The target is a high-potential iron-sulfur protein from unclassified Bdellovibrionales, or possibly one domain of it: MKVTTRRNFFKQVFFYTSAGALTHLLVNSEAFAAEPMLIDMTGLKRKDAANKGCVTTAKSIGYVEDLAAAIKDPAAAKKASPSYMPHTDKAGHKAATQTCDTCMFYNYKKATPAQPTCMLIPACLVHAKGTCNSWAAKT

The starting design is an 81-residue minibinder: DKFRRMLRIMRRTFRRDYEELKKEGKPTVSEEYEREFERILEKAKTENPEEAFDELMELAPGAPPDQAVVLMARFVDAVLS

Co-folded model of the target and the binder:
């Protein structure tokens, strides 16, 4: 069921991004650069195609916007992101510290000051205190 | 090493989605985009895989998210022998 749902979402994202590709071609100049925006997992504050695509990827990797909240209420986290799996302690890294801003995939362009980017969801910004199932330490 | 550890984590992350997308056929990106991607793959195999990865990360935001996953999976497979 999850696989079928993700494939259907991928087809819809492809349709929307095809229209978006035409827009990028028309306004893709050095004066007009599209900036990634913070992901909205609810889809209530951002209804655009870019956010829909980001949410699809985020759900597939169990992304949640707030790790501390997910630890406190795992059922709510699972409802918001069905693939979410609670972290366990890893060598030198307590589960509660395994946020996006401590992840090897965060700020992958190495910007100063750090940008809340994630290599696994490149079209959106991520919440610094969020997490996902693919969290890995920088070291 | 750290770079290959990162790629192994990415392979695990996207493996299931990549296999599902392969069953639906070829990803659809422009010929120009595909040509640039193939150049990056060749660089990864023959010159400098870390530099090629940086170039891939500049290219990836220009693709639809589901295509970006497939391209990343292909890159990782090319580098991890």

The site is mostly loops. The binder's first helix lies against target M104, F105, M119, L120 and I61, its third reaches Y108, K109 and M119, and its fourth meets G53. All structures and binding effects here are computed, with none measured. Each round alters the baseline, the best design so far.

We begin with R to M at position 5. Binder R5, in helix 1, hydrogen-bonds to the backbone of target A137. Can methionine take its place?

Prediction: Predicted affinity falls, and no reliable pose emerges. Methionine cannot donate that hydrogen bond, which may explain the loss. We keep arginine.

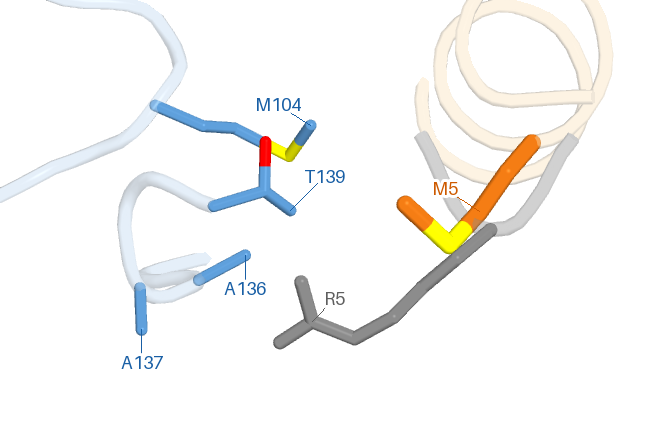
R to M at position 5 near target M104, A136, A137 and T139, with the old side chain gray, the new one orange and target residues blue. Throughout, dashed lines are the polar contacts of just the one model drawn; the text follows the consensus of the predictions, so the two can differ.

Next door, binder M6 rests against target M104, F105 and M119. What follows from M to I at position 6?

Prediction: The modelled interface deteriorates, and the binder's placement becomes uncertain. Isoleucine is shorter and branches near the backbone, so it probably fits this patch less well than flexible methionine.

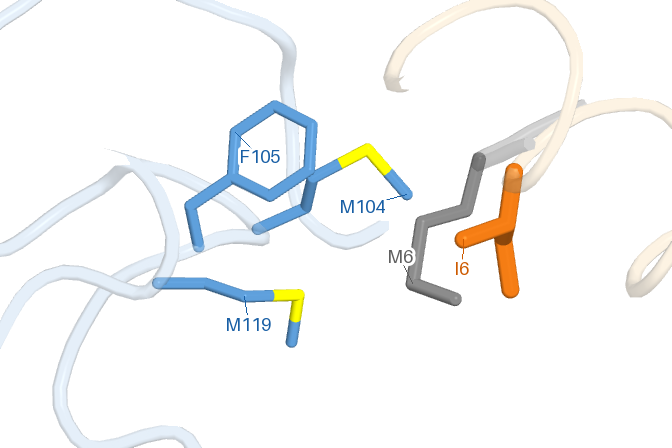
M to I at position 6, overlaid on the earlier pose, with target M104, F105 and M119.

Binder K2, at the start of helix 1, hydrogen-bonds to the backbone of target K138. What does reversing its charge, K to D at position 2, do?

Prediction: Predicted affinity is essentially unchanged. The pose shifts and aspartate hydrogen-bonds to target T139, apparently trading one polar contact for another. The baseline stays.

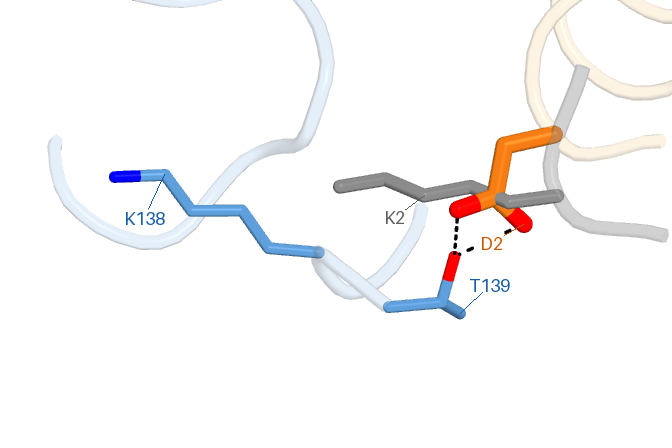
K to D at position 2, with target K138 and T139.

Binder E24, further along helix 1, has no lasting contact with the target. Does E to Q at position 24 matter?

Prediction: The modelled interface holds level. Although the pose shifts, glutamine also stays clear of the target, so this charge seems unimportant. We keep glutamate.

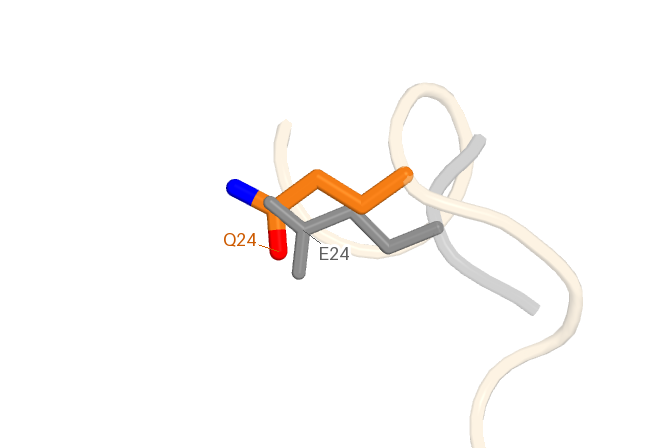
E to Q at position 24, with the old binder overlaid on the new pose and no target residue close enough to draw.

Now take K to Q at position 2, T to E at position 28 and F to L at position 53. Binder K2 bonds to target K138, the loop residue T28 makes no steady contact, and F53 in helix 3 leans on target M119. How does the combination fare?

Prediction: Predicted affinity rises sharply, and this becomes the baseline. In a shifted pose, Q2 lies against target T139, E28 remains free and L53 still meets target M119, which binder M10 leaves. The smaller leucine may let the helices settle more closely, but we cannot credit any single substitution.

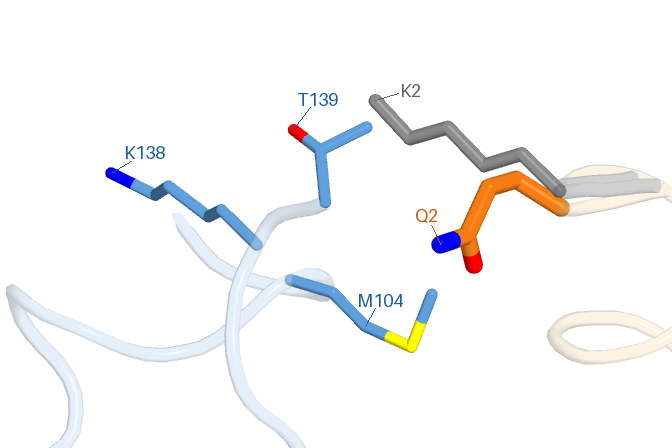
K to Q at position 2, with target M104, K138 and T139.

Binder P61, in helix 3, sits against target P122. What about P to N at position 61?

Prediction: The variant is inferior by the score. Asparagine touches target P36 instead, while binder E58 adds contact with target K109. Losing the nonpolar fit between two proline rings plausibly outweighs these additions, and we keep proline.

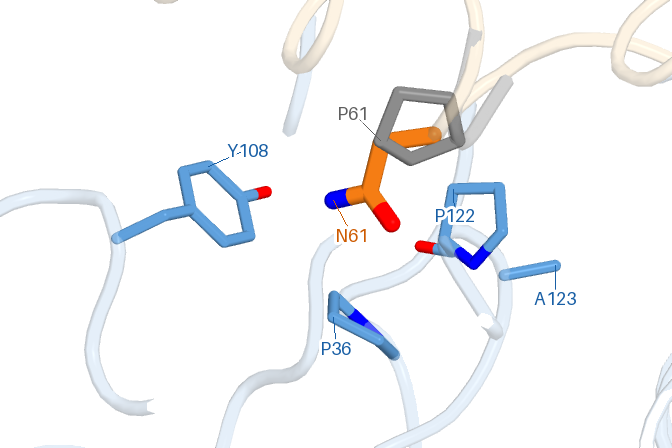
P to N at position 61, with target P36, Y108, P122 and A123.

In helix 4, binder P65 touches target G53. How does P to I at position 65 compare?

Prediction: Predicted affinity decreases. Isoleucine reaches target A50 as well as G53, so the added hydrophobic contact brings no net benefit. Its branched shape may sit awkwardly against the target helix.

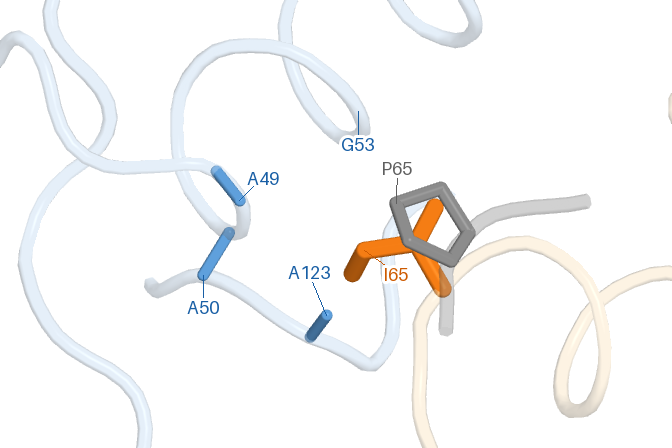
P to I at position 65, with target A49, A50, G53 and A123.

Consider F to Y at position 14, M to E at position 57 and A to D at position 60. Binder F14 in helix 1 contacts target L120, while in helix 3, M57 covers target Y108 and M119 and A60 meets target P122. What does this more polar set do?

Prediction: The modelled interface deteriorates greatly, and the binder adopts a different pose. Y14 touches target T57, I61 and L120 and hydrogen-bonds to the L120 backbone. E57 forms a salt bridge with target K109, and D60 has no steady partner. Putting charges on a nonpolar face is a likely cost, though the round isolates none of the substitutions.

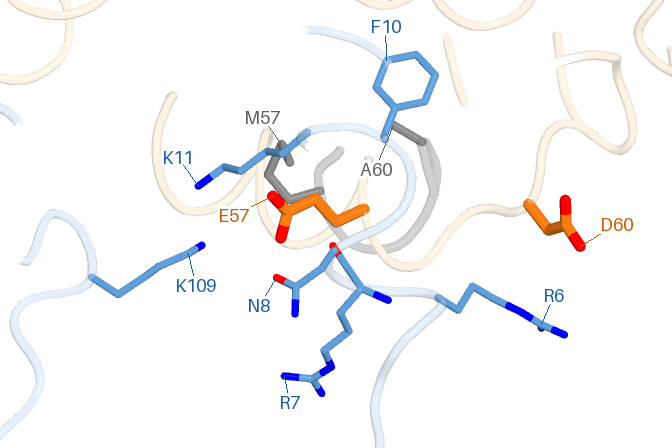
M to E at position 57 and A to D at position 60, with the old binder overlaid on the new pose, and target R6, R7, N8, F10, K11 and K109.

Binder A60 offers target P122 only a methyl group. What happens with A to Y at position 60?

Prediction: Predicted affinity falls steeply. Tyrosine still meets P122 and binder M10 regains target M119, but the pose shifts. The space probably suits a small side chain, so we keep alanine.

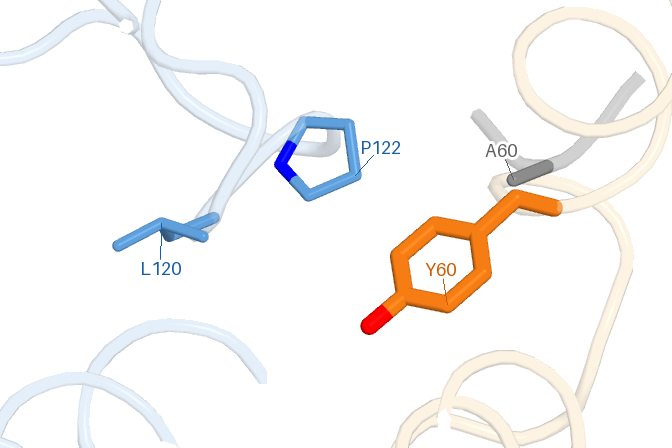
A to Y at position 60, with target L120 and P122.

Return to binder M6 and its partners, target M104, F105 and M119. How does M to W at position 6 turn out?

Prediction: It is far inferior by the score, with no dependable pose. Both isoleucine and the bulky, rigid tryptophan lose to methionine, suggesting that this patch needs a slender, adaptable chain.

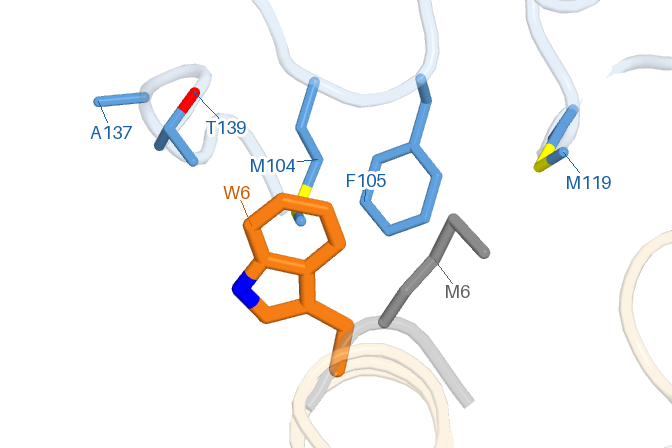
M to W at position 6, overlaid on the earlier pose, with target M104, F105, M119, A137 and T139.

Binder P65 still rests on target G53. What should we expect from P to L at position 65?

Prediction: Predicted affinity decreases markedly. Leucine keeps the G53 contact, the pose shifts, and binder M10 picks up target M119. As with isoleucine, branched hydrocarbon bulk seems poorly suited here.

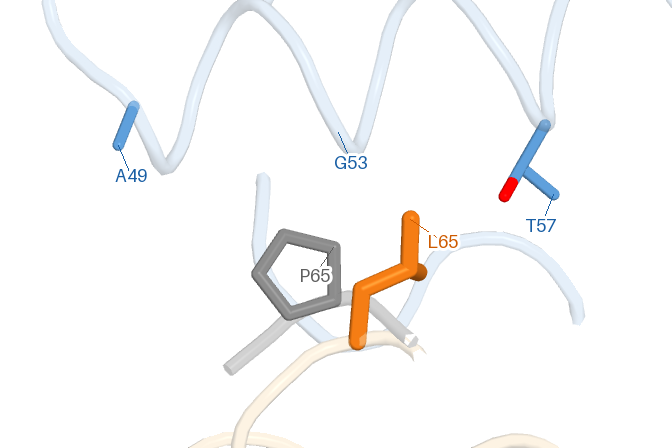
P to L at position 65, with target A49, G53 and T57.

This round combines R to Q at position 39, L to I at position 53 and M to I at position 57. Binder R39 in helix 2 has no steady partner, L53 touches target M119, and M57 touches both Y108 and M119. What is their joint effect?

Prediction: The modelled interface deteriorates severely, and the complex cannot be placed with confidence. Isoleucines branching close to helix 3 could spoil its fit around target M119, but the blame cannot be apportioned.

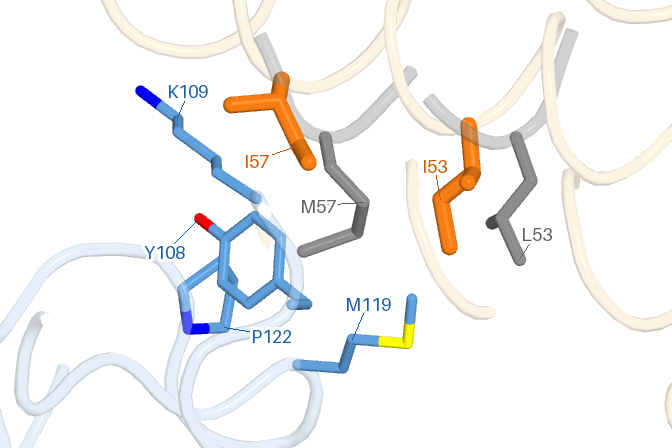
M to I at position 57 and L to I at position 53, overlaid on the earlier pose, with target Y108, K109, M119 and P122.

Again we take binder P65, beside target G53. What does P to Q at position 65 bring?

Prediction: Predicted affinity increases, giving a new baseline. Glutamine lies along target G53, C54, T57 and I121, and hydrogen-bonds to T57 and the backbones of L120 and A123. Binder M10 regains target M119, and binder M72 reaches target P122. An unbranched stem with an amide tip can apparently satisfy backbone groups that isoleucine and leucine cannot.

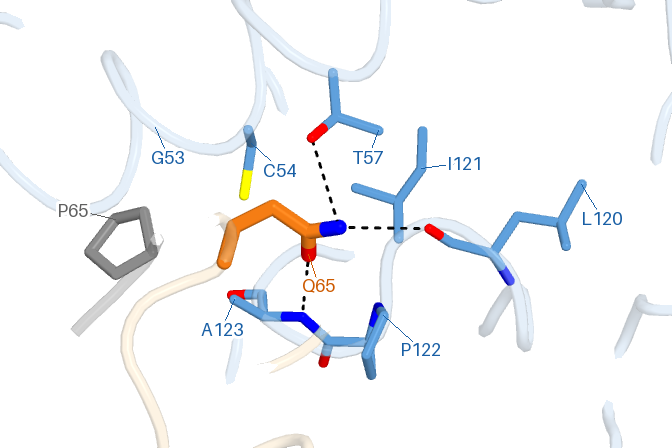
P to Q at position 65, with target G53, C54, T57, L120, I121, P122 and A123.

Next come M to N at position 57, P to R at position 61 and Q to P at position 65. Binder M57 spans target Y108, M119 and P122, binder P61 meets P122, and Q65 makes the bonds just described. Where does this leave us?

Prediction: Predicted affinity falls a long way as the pose shifts. N57 only grazes target M119, R61 touches target P36, and P65 meets target A50 and G53 without hydrogen bonds. Undoing the glutamine probably contributes, as may the lost nonpolar cover. The baseline stands.

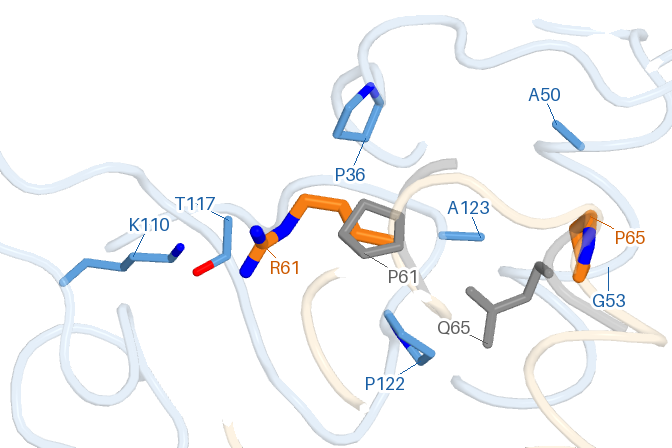
Q to P at position 65 and P to R at position 61, with the old binder overlaid on the new pose, and target P36, A50, G53, P122 and A123.

Binder L53 lies against target M119. What comes of L to W at position 53?

Prediction: The design is much inferior by the score. Tryptophan keeps M119, and in the shifted pose helix 1 gains contacts with target M104, L120 and T57. However, binder M57 loses target Y108 and M119, and binder E58 loses its salt bridge. The large ring probably levers helix 3 away.

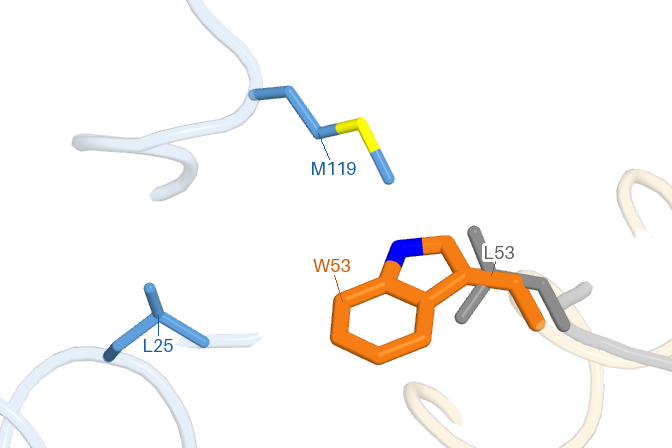
L to W at position 53, with the old binder overlaid on the new pose, and target L25 and M119.

That salt bridge joins binder E58, in helix 3, to target K109. What is the effect of E to A at position 58?

Prediction: Predicted affinity stays about level. Alanine has no steady partner, and binder Q65 loses its bond to target T57. The salt bridge seems to add little, as is common where water competes for the charges. The baseline retains glutamate.

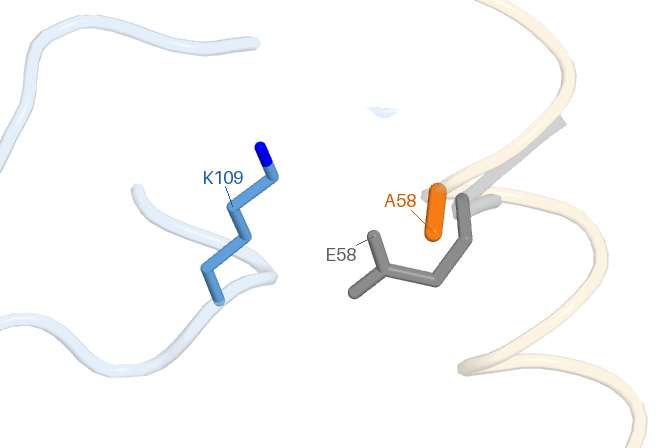
E to A at position 58, with target K109.

Binder F14 presses its ring against target L120. How about F to H at position 14?

Prediction: The modelled interface improves, and we carry histidine forward. It keeps the L120 contact and hydrogen-bonds to that residue's backbone, probably the advantage of a ring containing nitrogen. Binder M10 and T13 gain contact with target L120, while Q65 gains contact with A123 and loses its bond to T57. Tyrosine also bonded to the L120 backbone, but its accompanying substitutions prevent a fair comparison.

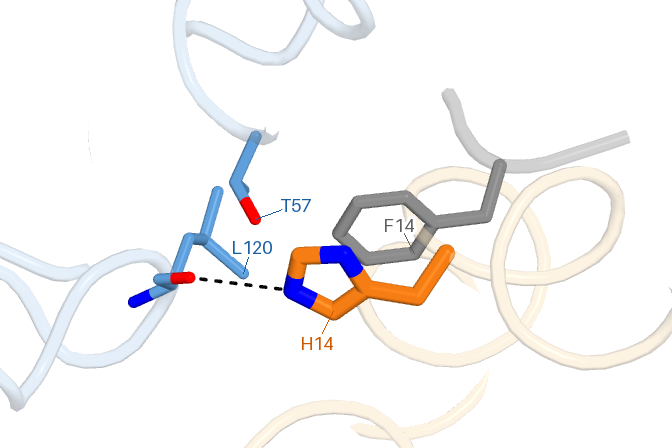
F to H at position 14, with target T57 and L120.

Now try T to I at position 13, K to E at position 22 and D to E at position 54. Binder T13 touches target I61, L120 and S134 and hydrogen-bonds to S134, while K22 in helix 1 and D54 in helix 3 have no steady partners. What results?

Prediction: Predicted affinity decreases, and the pose shifts. I13 keeps target I61 and L120 but loses S134, E22 stays free, and E54 reaches target Y108 and K109. Binder H14 moves its backbone bond from target L120 to M119 and touches P122, binder R16 bonds to target S60, and binder M10 and P61 lose L120 and P122 respectively. The missing threonine hydroxyl is a plausible but unisolated cause.

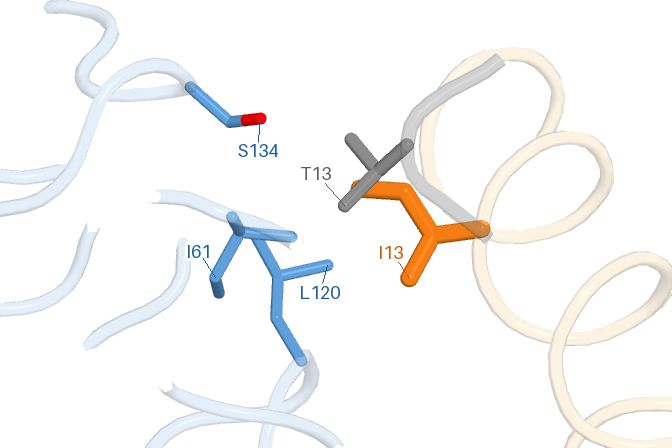
T to I at position 13, with target I61, L120 and S134.

Binder D66, in helix 4, makes no sustained contact with the target. What does D to N at position 66 do?

Prediction: The modelled interface deteriorates, so we keep aspartate. Asparagine makes no steady contact either, though binder A68 loses target P122. The effect may be indirect, and the contacts do not settle its cause.

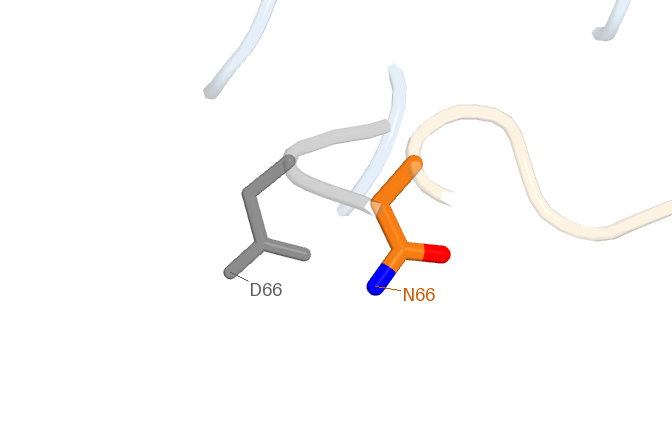
D to N at position 66, with no target residue close enough to draw.

The best design overall carries Q2, H14, E28, L53 and Q65. Its interface is confidently modelled, and its predicted affinity is far above the start: DQFRRMLRIMRRTHRRDYEELKKEGKPEVSEEYEREFERILEKAKTENPEEALDELMELAPGAPQDQAVVLMARFVDAVLS

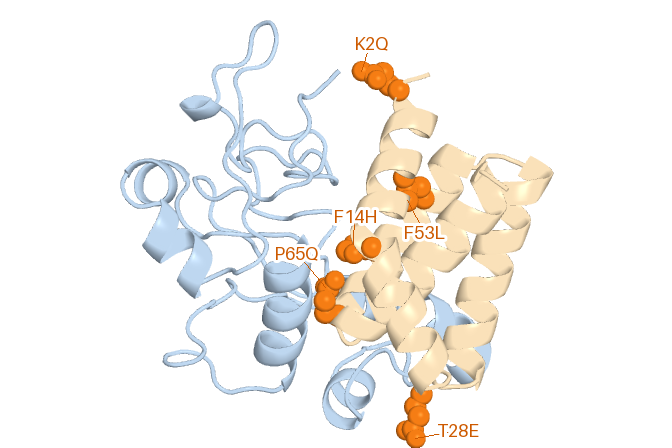
The whole final complex, with the target pale blue, the binder pale orange and side chains that differ from the start as orange spheres.

What does this target want from a binder? The predictions favor a closely fitted nonpolar face over target M104, F105, Y108 and M119, supplied by binder M6, I9, M10, L53 and M57. Position 6 prefers flexible methionine, and position 53 prefers leucine to tryptophan. Around target P122, they favor a small residue at binder position 60 and proline at 61, with A68 and M72 alongside.

They also favor polar groups that reach the target's loop backbone: glutamine at binder position 65 for L120 and A123, and histidine at 14 for L120. Binder T13, bonded to target S134, and R5 and D66 appear worth keeping, whereas the charges at 24 and 58 seem dispensable. The things to avoid are large rings at binder positions 6, 53 and 60, isoleucine at 6, branched hydrophobic side chains at 65 and, less certainly, charged or polar replacements at 57.